Interviewer: The target is a Pseudomonadota protein with a tetrapyrrole biosynthesis uroporphyrinogen III synthase domain: MVLPPAVIIHGARDAKAALAPGLPVTLISAPGAALYAGCLWWASLLSAVGFTGPAFLDCGDAPGRALEALRLGLTGLILTSPPDLHGAVARVADKNVVILRTAPTALDMADPVALRALSGWLGG

The starting design is an 84-residue minibinder: SKKERKNKIYSIIFEKFISLSIADIFEENLKLKKKIKKSKGKVTLKSKKGEKVTLSKEDKKDLLDFLKRFRELNKRSYDKYYKK

The two are predicted to dock like this:
Amino acid sequence: MVLPPAVIIHGARDAKAALAPGLPVTLISAPGAALYAGCLWWASLLSAVGFTGPAFLDCGDAPGRALEALRLGLTGLILTSPPDLHGAVARVADKNVVILRTAPTALDMADPVALRALSGWLGG
Amino acid sequence: SKKERKNKIYSIIFEKFISLSIADIFEENLKLKKKIKKSKGKVTLKSKKGEKVTLSKEDKKDLLDFLKRFRELNKRSYDKYYKK
């Protein structure tokens, strides 16, 4: 599977900045955001900014948060659980769900140079 | 095979879990642990499609380990990300 360049966002401001160039982008949460910010937070953030492209919530190695994310209808996750726990989550996911074992390389919008680097990163 | 049987058992468990809130998942996990540990007799799981699996002694041991690691990973990940 080929994904657009990935950008780590930390809130609606980061998401809007990442979307401003109008170029294809994959949005990913900060590591472990399913645990400290929550699955509903991510779903609400994506809805609030109107983003329907590829987006991944980082669940760390926590399969319970991954199951919660699936129940809420999220279709992109990062889950670093051991293979048997990861596999059990993947087997109960709908066919359209993508669960990554590791986070893709990403531009982090918290980086002070991110706004300057963004267009080049996205290929614009 | 042994791996296929484990995957079948784990899938039955997660079919139930995916319908529950996170709090209810942990409650059900602990409830199932107690059921397996207290059982003198057989423990039978039923899949969403109606297929039944009766747990052998080895199945019980494997499932208890799986349930424990589920709980530990969720707790450990919480500590990793919140205790920074």
């Amino acid at each position: 599977m080929v994904l657009p360049p990935a950008v780590i966002i930390h809130g609606a401001r980061d998401a809007k900045a990442a979307l401003a160039p109008g170029l294809p982008v994959t949005l990913i949460s900060a590591p472990g955001a399913a645990l400290y910010a929550g699955c509903l937070w991510w779903a609400s953030l994506l809805s609030a900014v109107g983003f329907t492209g590829p987006a991944f919530l980082d669940c760390g190695d926590a399969p319970g948060r991954a199951l919660e994310a699936l129940r809420l209808g999220l279709t992109g996750l990062i889950l670093t659980s051991p293979p048997d726990l990861h596999g059990a989550v993947a087997r109960v996911a709908d066919k359209n769900v993508v669960i990554l074992r590791t986070a893709p390389t990403a531009l982090d919008m918290a980086d002070p140079v991110a706004l300057r680097a963004l267009s080049g990163w996205l290929g614009g | 095979s042994k791996k296929e049987r484990k995957n079948k058992i784990y899938s039955i468990i997660f079919e139930k879990f995916i319908s529950l809130s996170i709090a209810d998942i942990f409650e059900e996990n602990l409830k199932l642990k107690k059921k397996i540990k207290k059982s003198k007799g057989k423990v039978t799981l039923k899949s969403k499609k109606g297929e039944k699996v009766t747990l052998s002694k080895e199945d019980k041991k494997d499932l208890l380990d799986f349930l424990k690691r589920f709980r530990e990973l969720n707790k450990r990940s919480y500590d990793k990300y919140y205790k920074k």

Where does it sit?

Designer: Mostly against target helices, where Leu67, Leu70, Leu85, Ala88, Val89 and Val92 offer a hydrophobic surface, accompanied by charged Asp61, Arg65, Arg71, Asp84 and Arg91. No binder here has been made or tested; structures and outcomes alike are computed.

Interviewer: In the binder, Asn7 hydrogen-bonds to target Arg91, Phe66 contacts target Asp84, Leu85 and Ala88, and Arg69 pairs with that aspartate. With tryptophan in place of Asn7, leucine in place of Phe66 and methionine in place of Arg69, would binding stay the same?

Designer: No, predicted binding falls sharply. No reliable pose emerges, so removal of the salt bridge is only one possible cause.

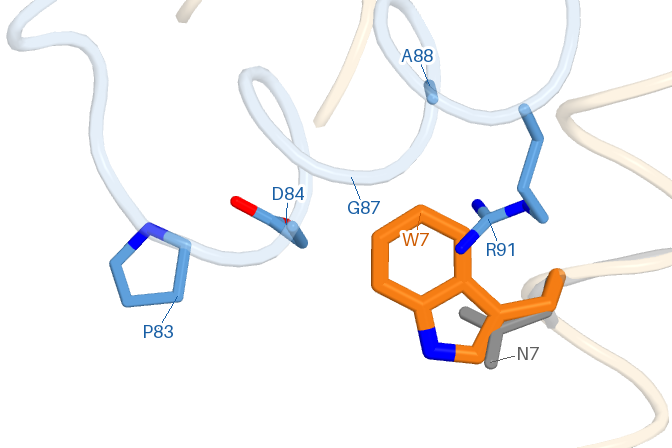
Tryptophan (orange) in place of Asn7 (gray), overlaid on the earlier pose, with target Asp84 and Arg91 (blue). The close-ups each come from a single predicted structure, whose polar contacts are dashed; the description keeps to bonds found in a majority of the models.

Interviewer: Binder Phe14 lies against target Leu67, Ala88, Val89 and Val92, Leu20's backbone bonds to target Arg71, and Tyr82 meets target Tyr36. Is binding preserved with arginine in place of Phe14, proline in place of Leu20 and threonine in place of Tyr82?

Designer: No, it's predicted to be greatly reduced, with no dependable pose. Burying a charge among hydrophobic residues is a plausible cost, though not isolated here.

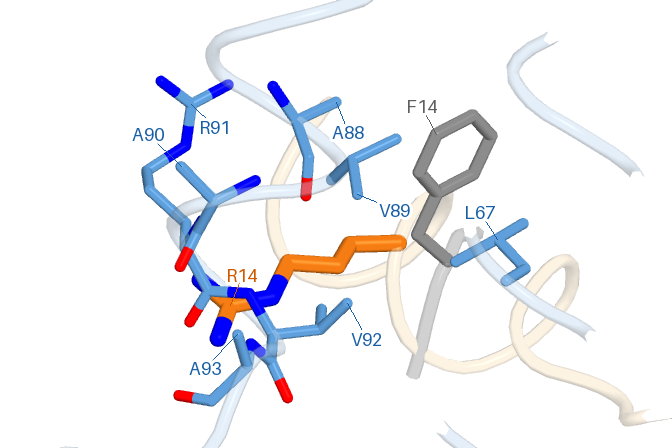
Arginine in place of Phe14, overlaid on the earlier pose, with target Leu67, Val89 and Val92.

Interviewer: Binder Ile18 touches target Leu67, Leu70 and Val92. Does methionine in place of Ile18, with glutamine in place of Asn7 beside target Arg91, improve binding?

Designer: No, modelled binding is worse. Methionine keeps those neighbours, glutamine shifts to target Gly87 and the Asp84 backbone, and binder Ile25 loses its packing on target Leu67. Either mutation could be responsible.

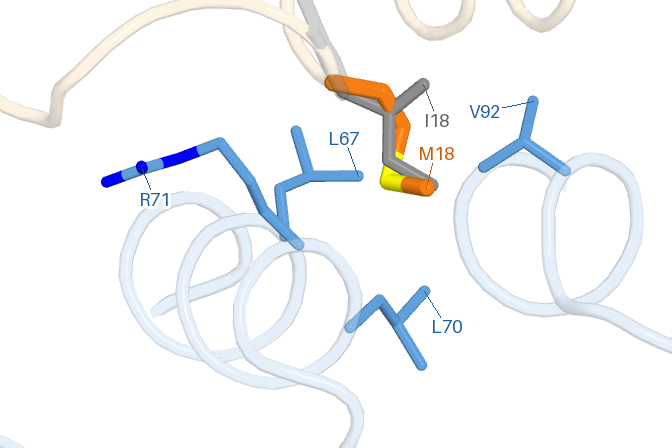
Methionine in place of Ile18, with target Leu67, Leu70 and Val92.

Interviewer: Binder Tyr10 grazes target Asp84, Ala88 and Arg91, while Ser77 touches target Leu35 and hydrogen-bonds to Asp61. Would phenylalanine in place of both make binding worse or better?

Designer: Far worse, by prediction, and the pose is uncertain. Phenylalanine cannot supply serine's hydrogen bond and may crowd that spot.

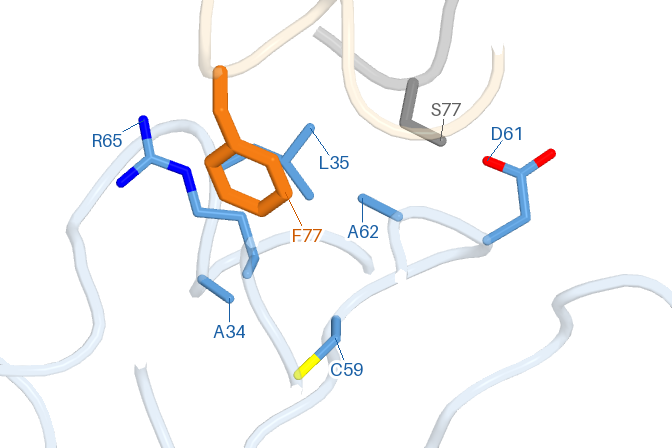
Phenylalanine in place of Ser77, overlaid on the earlier pose, with target Leu35 and Asp61.

Interviewer: Binder Ile36 has no stable target contact, while Asn74 touches target Ala62 and bonds to the Gly64 and Arg65 backbone. Does a variant with leucine in place of Ile36 and aspartate in place of Asn74 outperform the start?

Designer: Yes, by a large predicted margin, and it becomes the running best. Aspartate keeps the backbone bonds, adds packing against target Pro63 and Gly64, and forms a salt bridge with Arg65. A carboxylate suits backbone NH groups, which may explain the gain, though Leu36 could contribute.

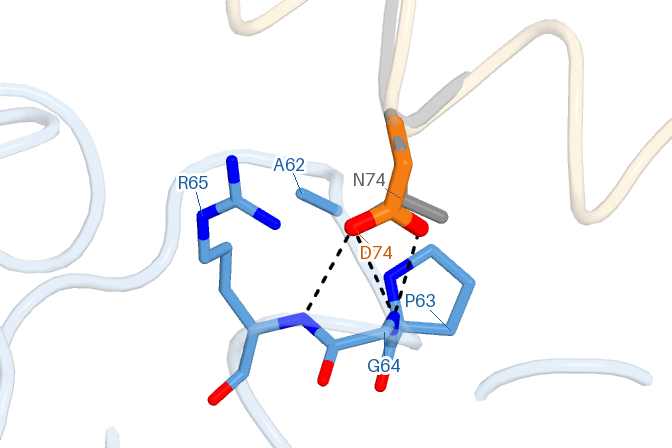
Aspartate in place of Asn74, with target Ala62 through Arg65.

Interviewer: Take leucine in place of that backbone-bonding Asp74, and asparagine in place of Phe66, which rests on target Leu85 and Ala88. If only these differed from the running best, would binding remain the same?

Designer: No, it would be expected to drop steeply. No pose is trustworthy, but leucine cannot make aspartate's bonds, and asparagine probably covers hydrophobic surface poorly.

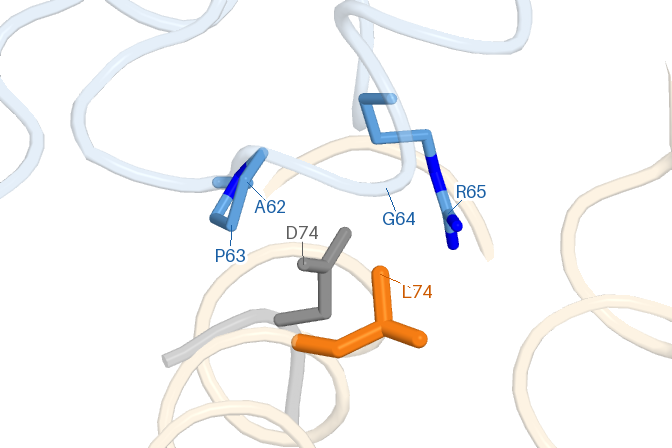
Leucine in place of Asp74, overlaid on the earlier pose, with target Ala62 through Arg65.

Interviewer: Is binding preserved with just glutamine in place of Asn7, the hydrogen-bond partner of target Arg91?

Designer: Preserved and improved in the prediction, so Gln7 joins the running best. It bonds to the target backbone at Asp84 and Ala88 and lies against Gly87 and Arg91, probably thanks to its extra length. That casts suspicion on Met18 earlier, although the background differed.

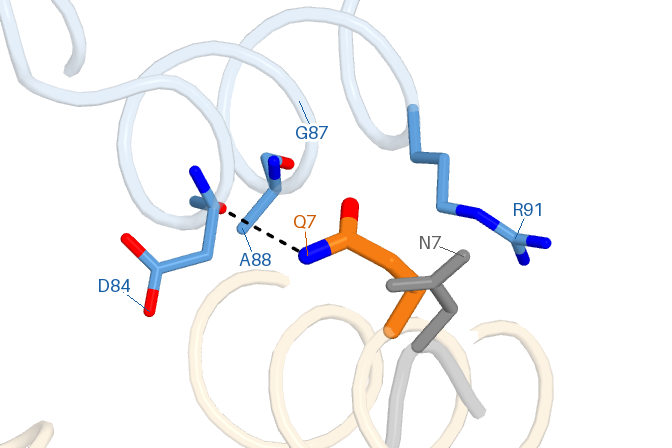
Glutamine in place of Asn7, with target Asp84, Gly87, Ala88 and Arg91.

Interviewer: Binder Phe70 covers target Pro63, Gly64, Leu67 and Leu85, and Ser77 touches target Leu35. Does tyrosine in place of Phe70, with aspartate in place of Ser77, help?

Designer: No, computed binding is much worse. Tyrosine loses target Leu67, and the new aspartate sits near target Asp61. Poorer packing and charge repulsion may both matter.

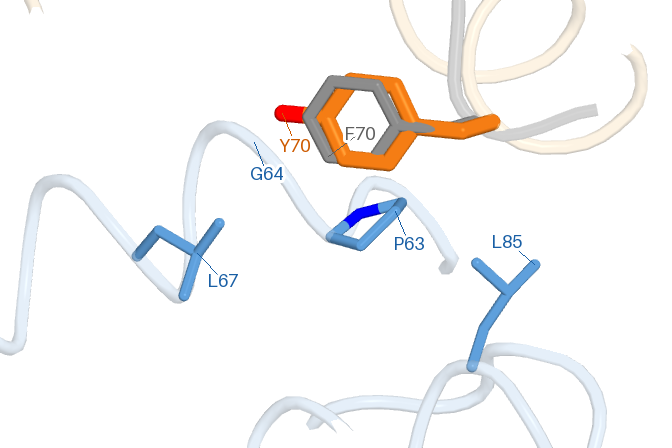
Tyrosine in place of Phe70, with target Pro63, Gly64, Leu67 and Leu85.

Interviewer: Consider glutamate in place of the backbone-bonding Gln7, isoleucine in place of the binder's own Leu67, which lacks steady target contact, and lysine in place of Arg76, which pairs with target Asp61. Worse or better?

Designer: Much worse, as modelled. Glutamate only brushes target Arg91, and lysine loses the salt bridge. Unlike glutamine, glutamate cannot donate hydrogen bonds to backbone carbonyls, which may be part of the cost.

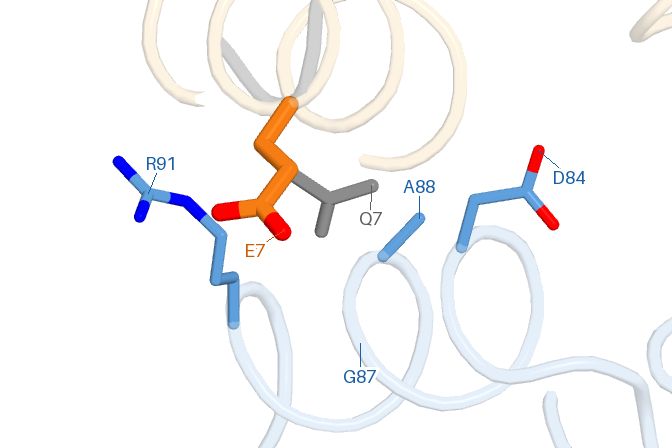
Glutamate in place of Gln7, with target Asp84, Ala88 and Arg91.

Interviewer: Binder Glu15 skims target Val92, and Phe17 leans on target Leu67. Does aspartate in place of Glu15, with methionine in place of Phe17, outperform the running best?

Designer: No, it's predicted to underperform. Methionine hardly reaches that leucine, while aspartate settles against the valine. Trading aromatic packing for a charge beside hydrophobic surface seems unfavorable.

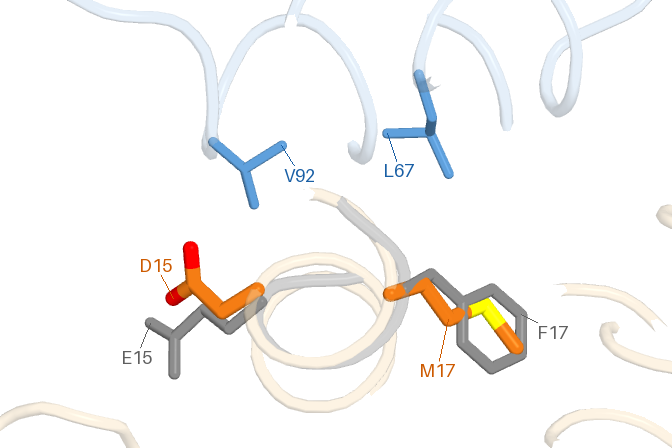
Methionine in place of Phe17 and aspartate in place of Glu15, with target Leu67 and Val92.

Interviewer: Binder Ile25 grazes target Leu67, Leu73 contacts target Asp61, Pro63 and Pro82, and Ser77 meets target Leu35. With methionine in place of Ile25, isoleucine in place of Leu73 and histidine in place of Ser77, would binding be unchanged?

Designer: No, predicted binding increases, and all three enter the running best. On the target, methionine reaches Gly64 and Leu67, isoleucine meets Asp61 and Ala62, and histidine keeps Leu35 while hydrogen-bonding to Asp61. Longer reach at 25 and 77 may help, but no mutation earns sole credit.

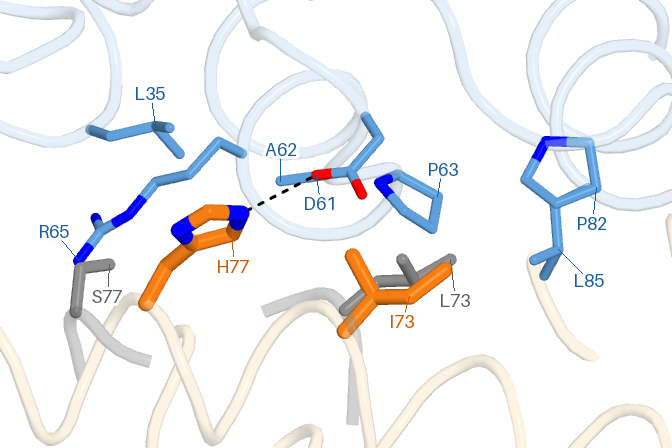
Isoleucine in place of Leu73 and histidine in place of Ser77, with target Leu35, Asp61 and Ala62.

Interviewer: Now take serine in place of that His77, asparagine in place of the backbone-bonding Asp74, and aspartate in place of Ser19, which brushes target Arg71. Does binding go up?

Designer: No, it's predicted to be far weaker. Asparagine keeps the backbone bond to target Gly64 but loses the one to Arg65. Serine still bonds to target Asp61, and Asp19 gains nothing, so I suspect position 74 most.

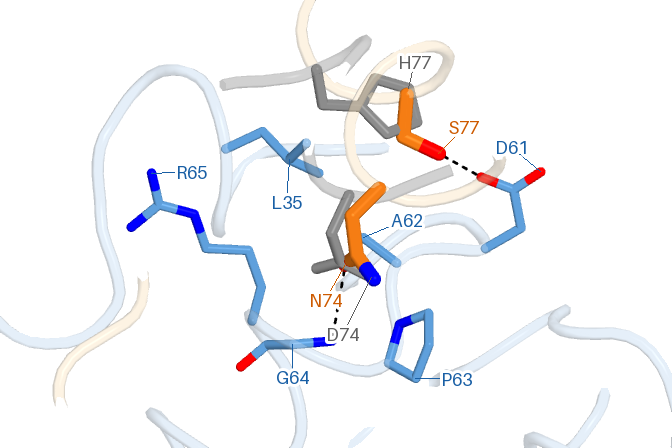
Asparagine in place of Asp74 and serine in place of His77, with target Asp61, Gly64 and Arg65.

Interviewer: Binder Phe14 now nestles among target Pro63, Leu67, Ala88, Val89 and Val92. Would tryptophan in place of Phe14 be worse or better?

Designer: Far worse in the prediction. Tryptophan keeps the same neighbours, while binder Met25 loses target Leu67. The contacts hardly explain so large a drop; perhaps the bigger ring strains the fit.

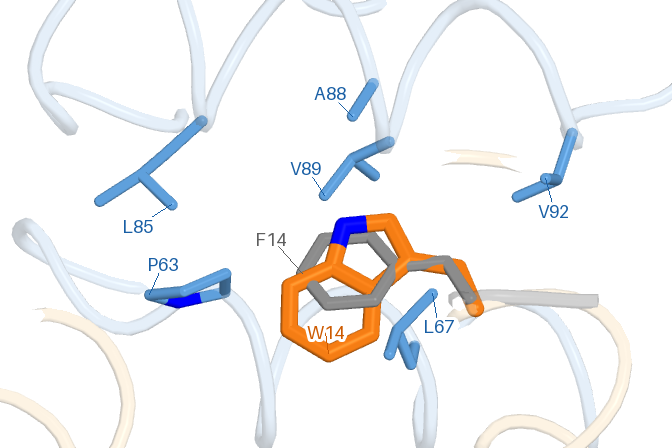
Tryptophan in place of Phe14, with target Pro63, Leu67, Ala88, Val89 and Val92.

Interviewer: Binder Glu4 and Arg76 form salt bridges with target Arg91 and Asp61, respectively. Does tyrosine in place of Glu4, with asparagine in place of Arg76, outperform the running best?

Designer: No, they're predicted to perform alike, so neither mutation is kept. Both bridges vanish, while binder Phe17 regains target Leu67. The bridges may be worth little, as is common where water competes.

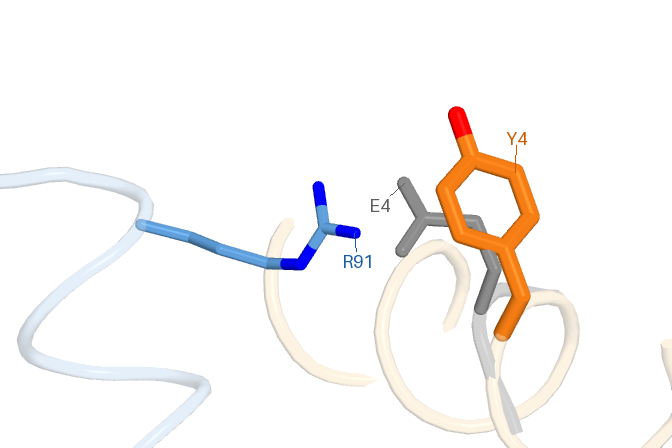
Tyrosine in place of Glu4, with target Arg91.

Interviewer: Binder Lys8 skims target Arg91, while Ile18 contacts target Leu67 and Leu70 and bonds through its backbone to Arg71. With arginine in place of Lys8 and valine in place of Ile18, would binding remain the same?

Designer: Yes, about the same as computed, and the running best stands. Arginine approaches the like-charged target Arg91; valine keeps target Leu67 and exchanges Leu70 and Arg71 for Val92. Those shifts may be minor or offsetting.

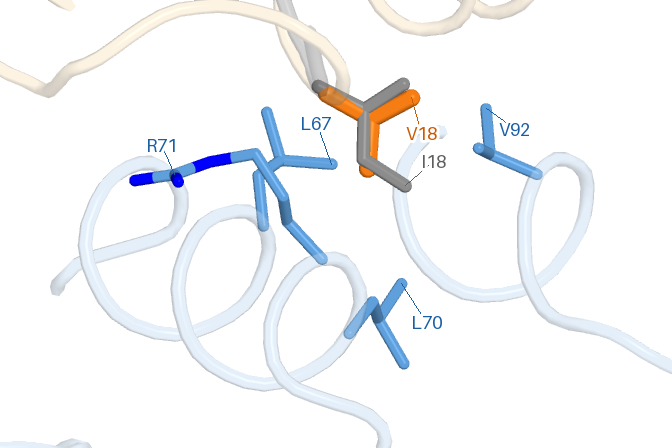
Valine in place of Ile18, with target Leu67, Leu70, Arg71 and Val92.

Interviewer: Is binding preserved with tryptophan in place of Phe14, in its hydrophobic cluster, plus glutamine in place of Phe70, which covers target Pro63 and Gly64?

Designer: No, predicted binding is greatly reduced. Tryptophan loses target Pro63, and glutamine only grazes Pro63 and Leu85. Tryptophan is already costly alone, so glutamine's share is unclear.

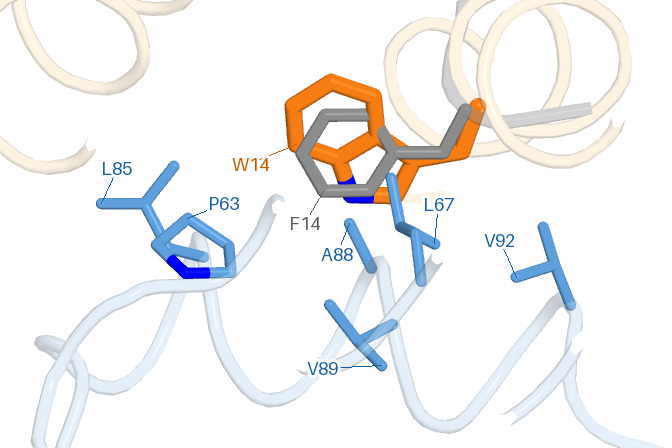
Tryptophan in place of Phe14, with target Pro63, Leu67, Leu85 and Val92.

Interviewer: Which design is best overall?

Designer: The one carrying Gln7, Met25, Leu36, Ile73, Asp74 and His77, predicted to bind far better than the start: SKKERKQKIYSIIFEKFISLSIADMFEENLKLKKKLKKSKGKVTLKSKKGEKVTLSKEDKKDLLDFLKRFREIDKRHYDKYYKK

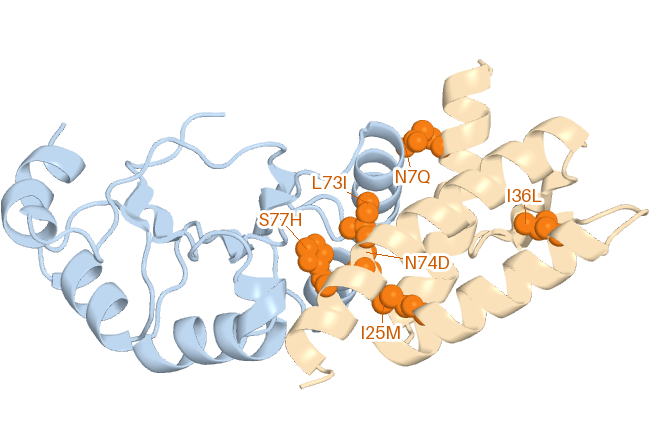
The final complex, with the target pale blue, the binder pale orange and the mutated side chains as orange spheres.

Interviewer: So what does this target want from a binder?

Designer: The predictions favor closely fitted hydrophobic side chains: binder Phe14, Ile18 and Met25 around target Leu67, Phe66 against target Leu85 and Ala88, and Phe70 over target Pro63 and Gly64. Around them, they favor polar groups that reach the target's backbone, glutamine at 7 and probably aspartate at 74, with histidine at 77 bonding to target Asp61. Salt bridges from binder positions 4 and 76 look dispensable, and valine seems tolerated at 18.

They argue most directly against tryptophan at 14. Less certainly, because those mutations come in groups, they disfavor charge at 7 or 14, an acid at 77, losing the carboxylate at 74, and replacing the phenylalanines at 17, 66 and 70.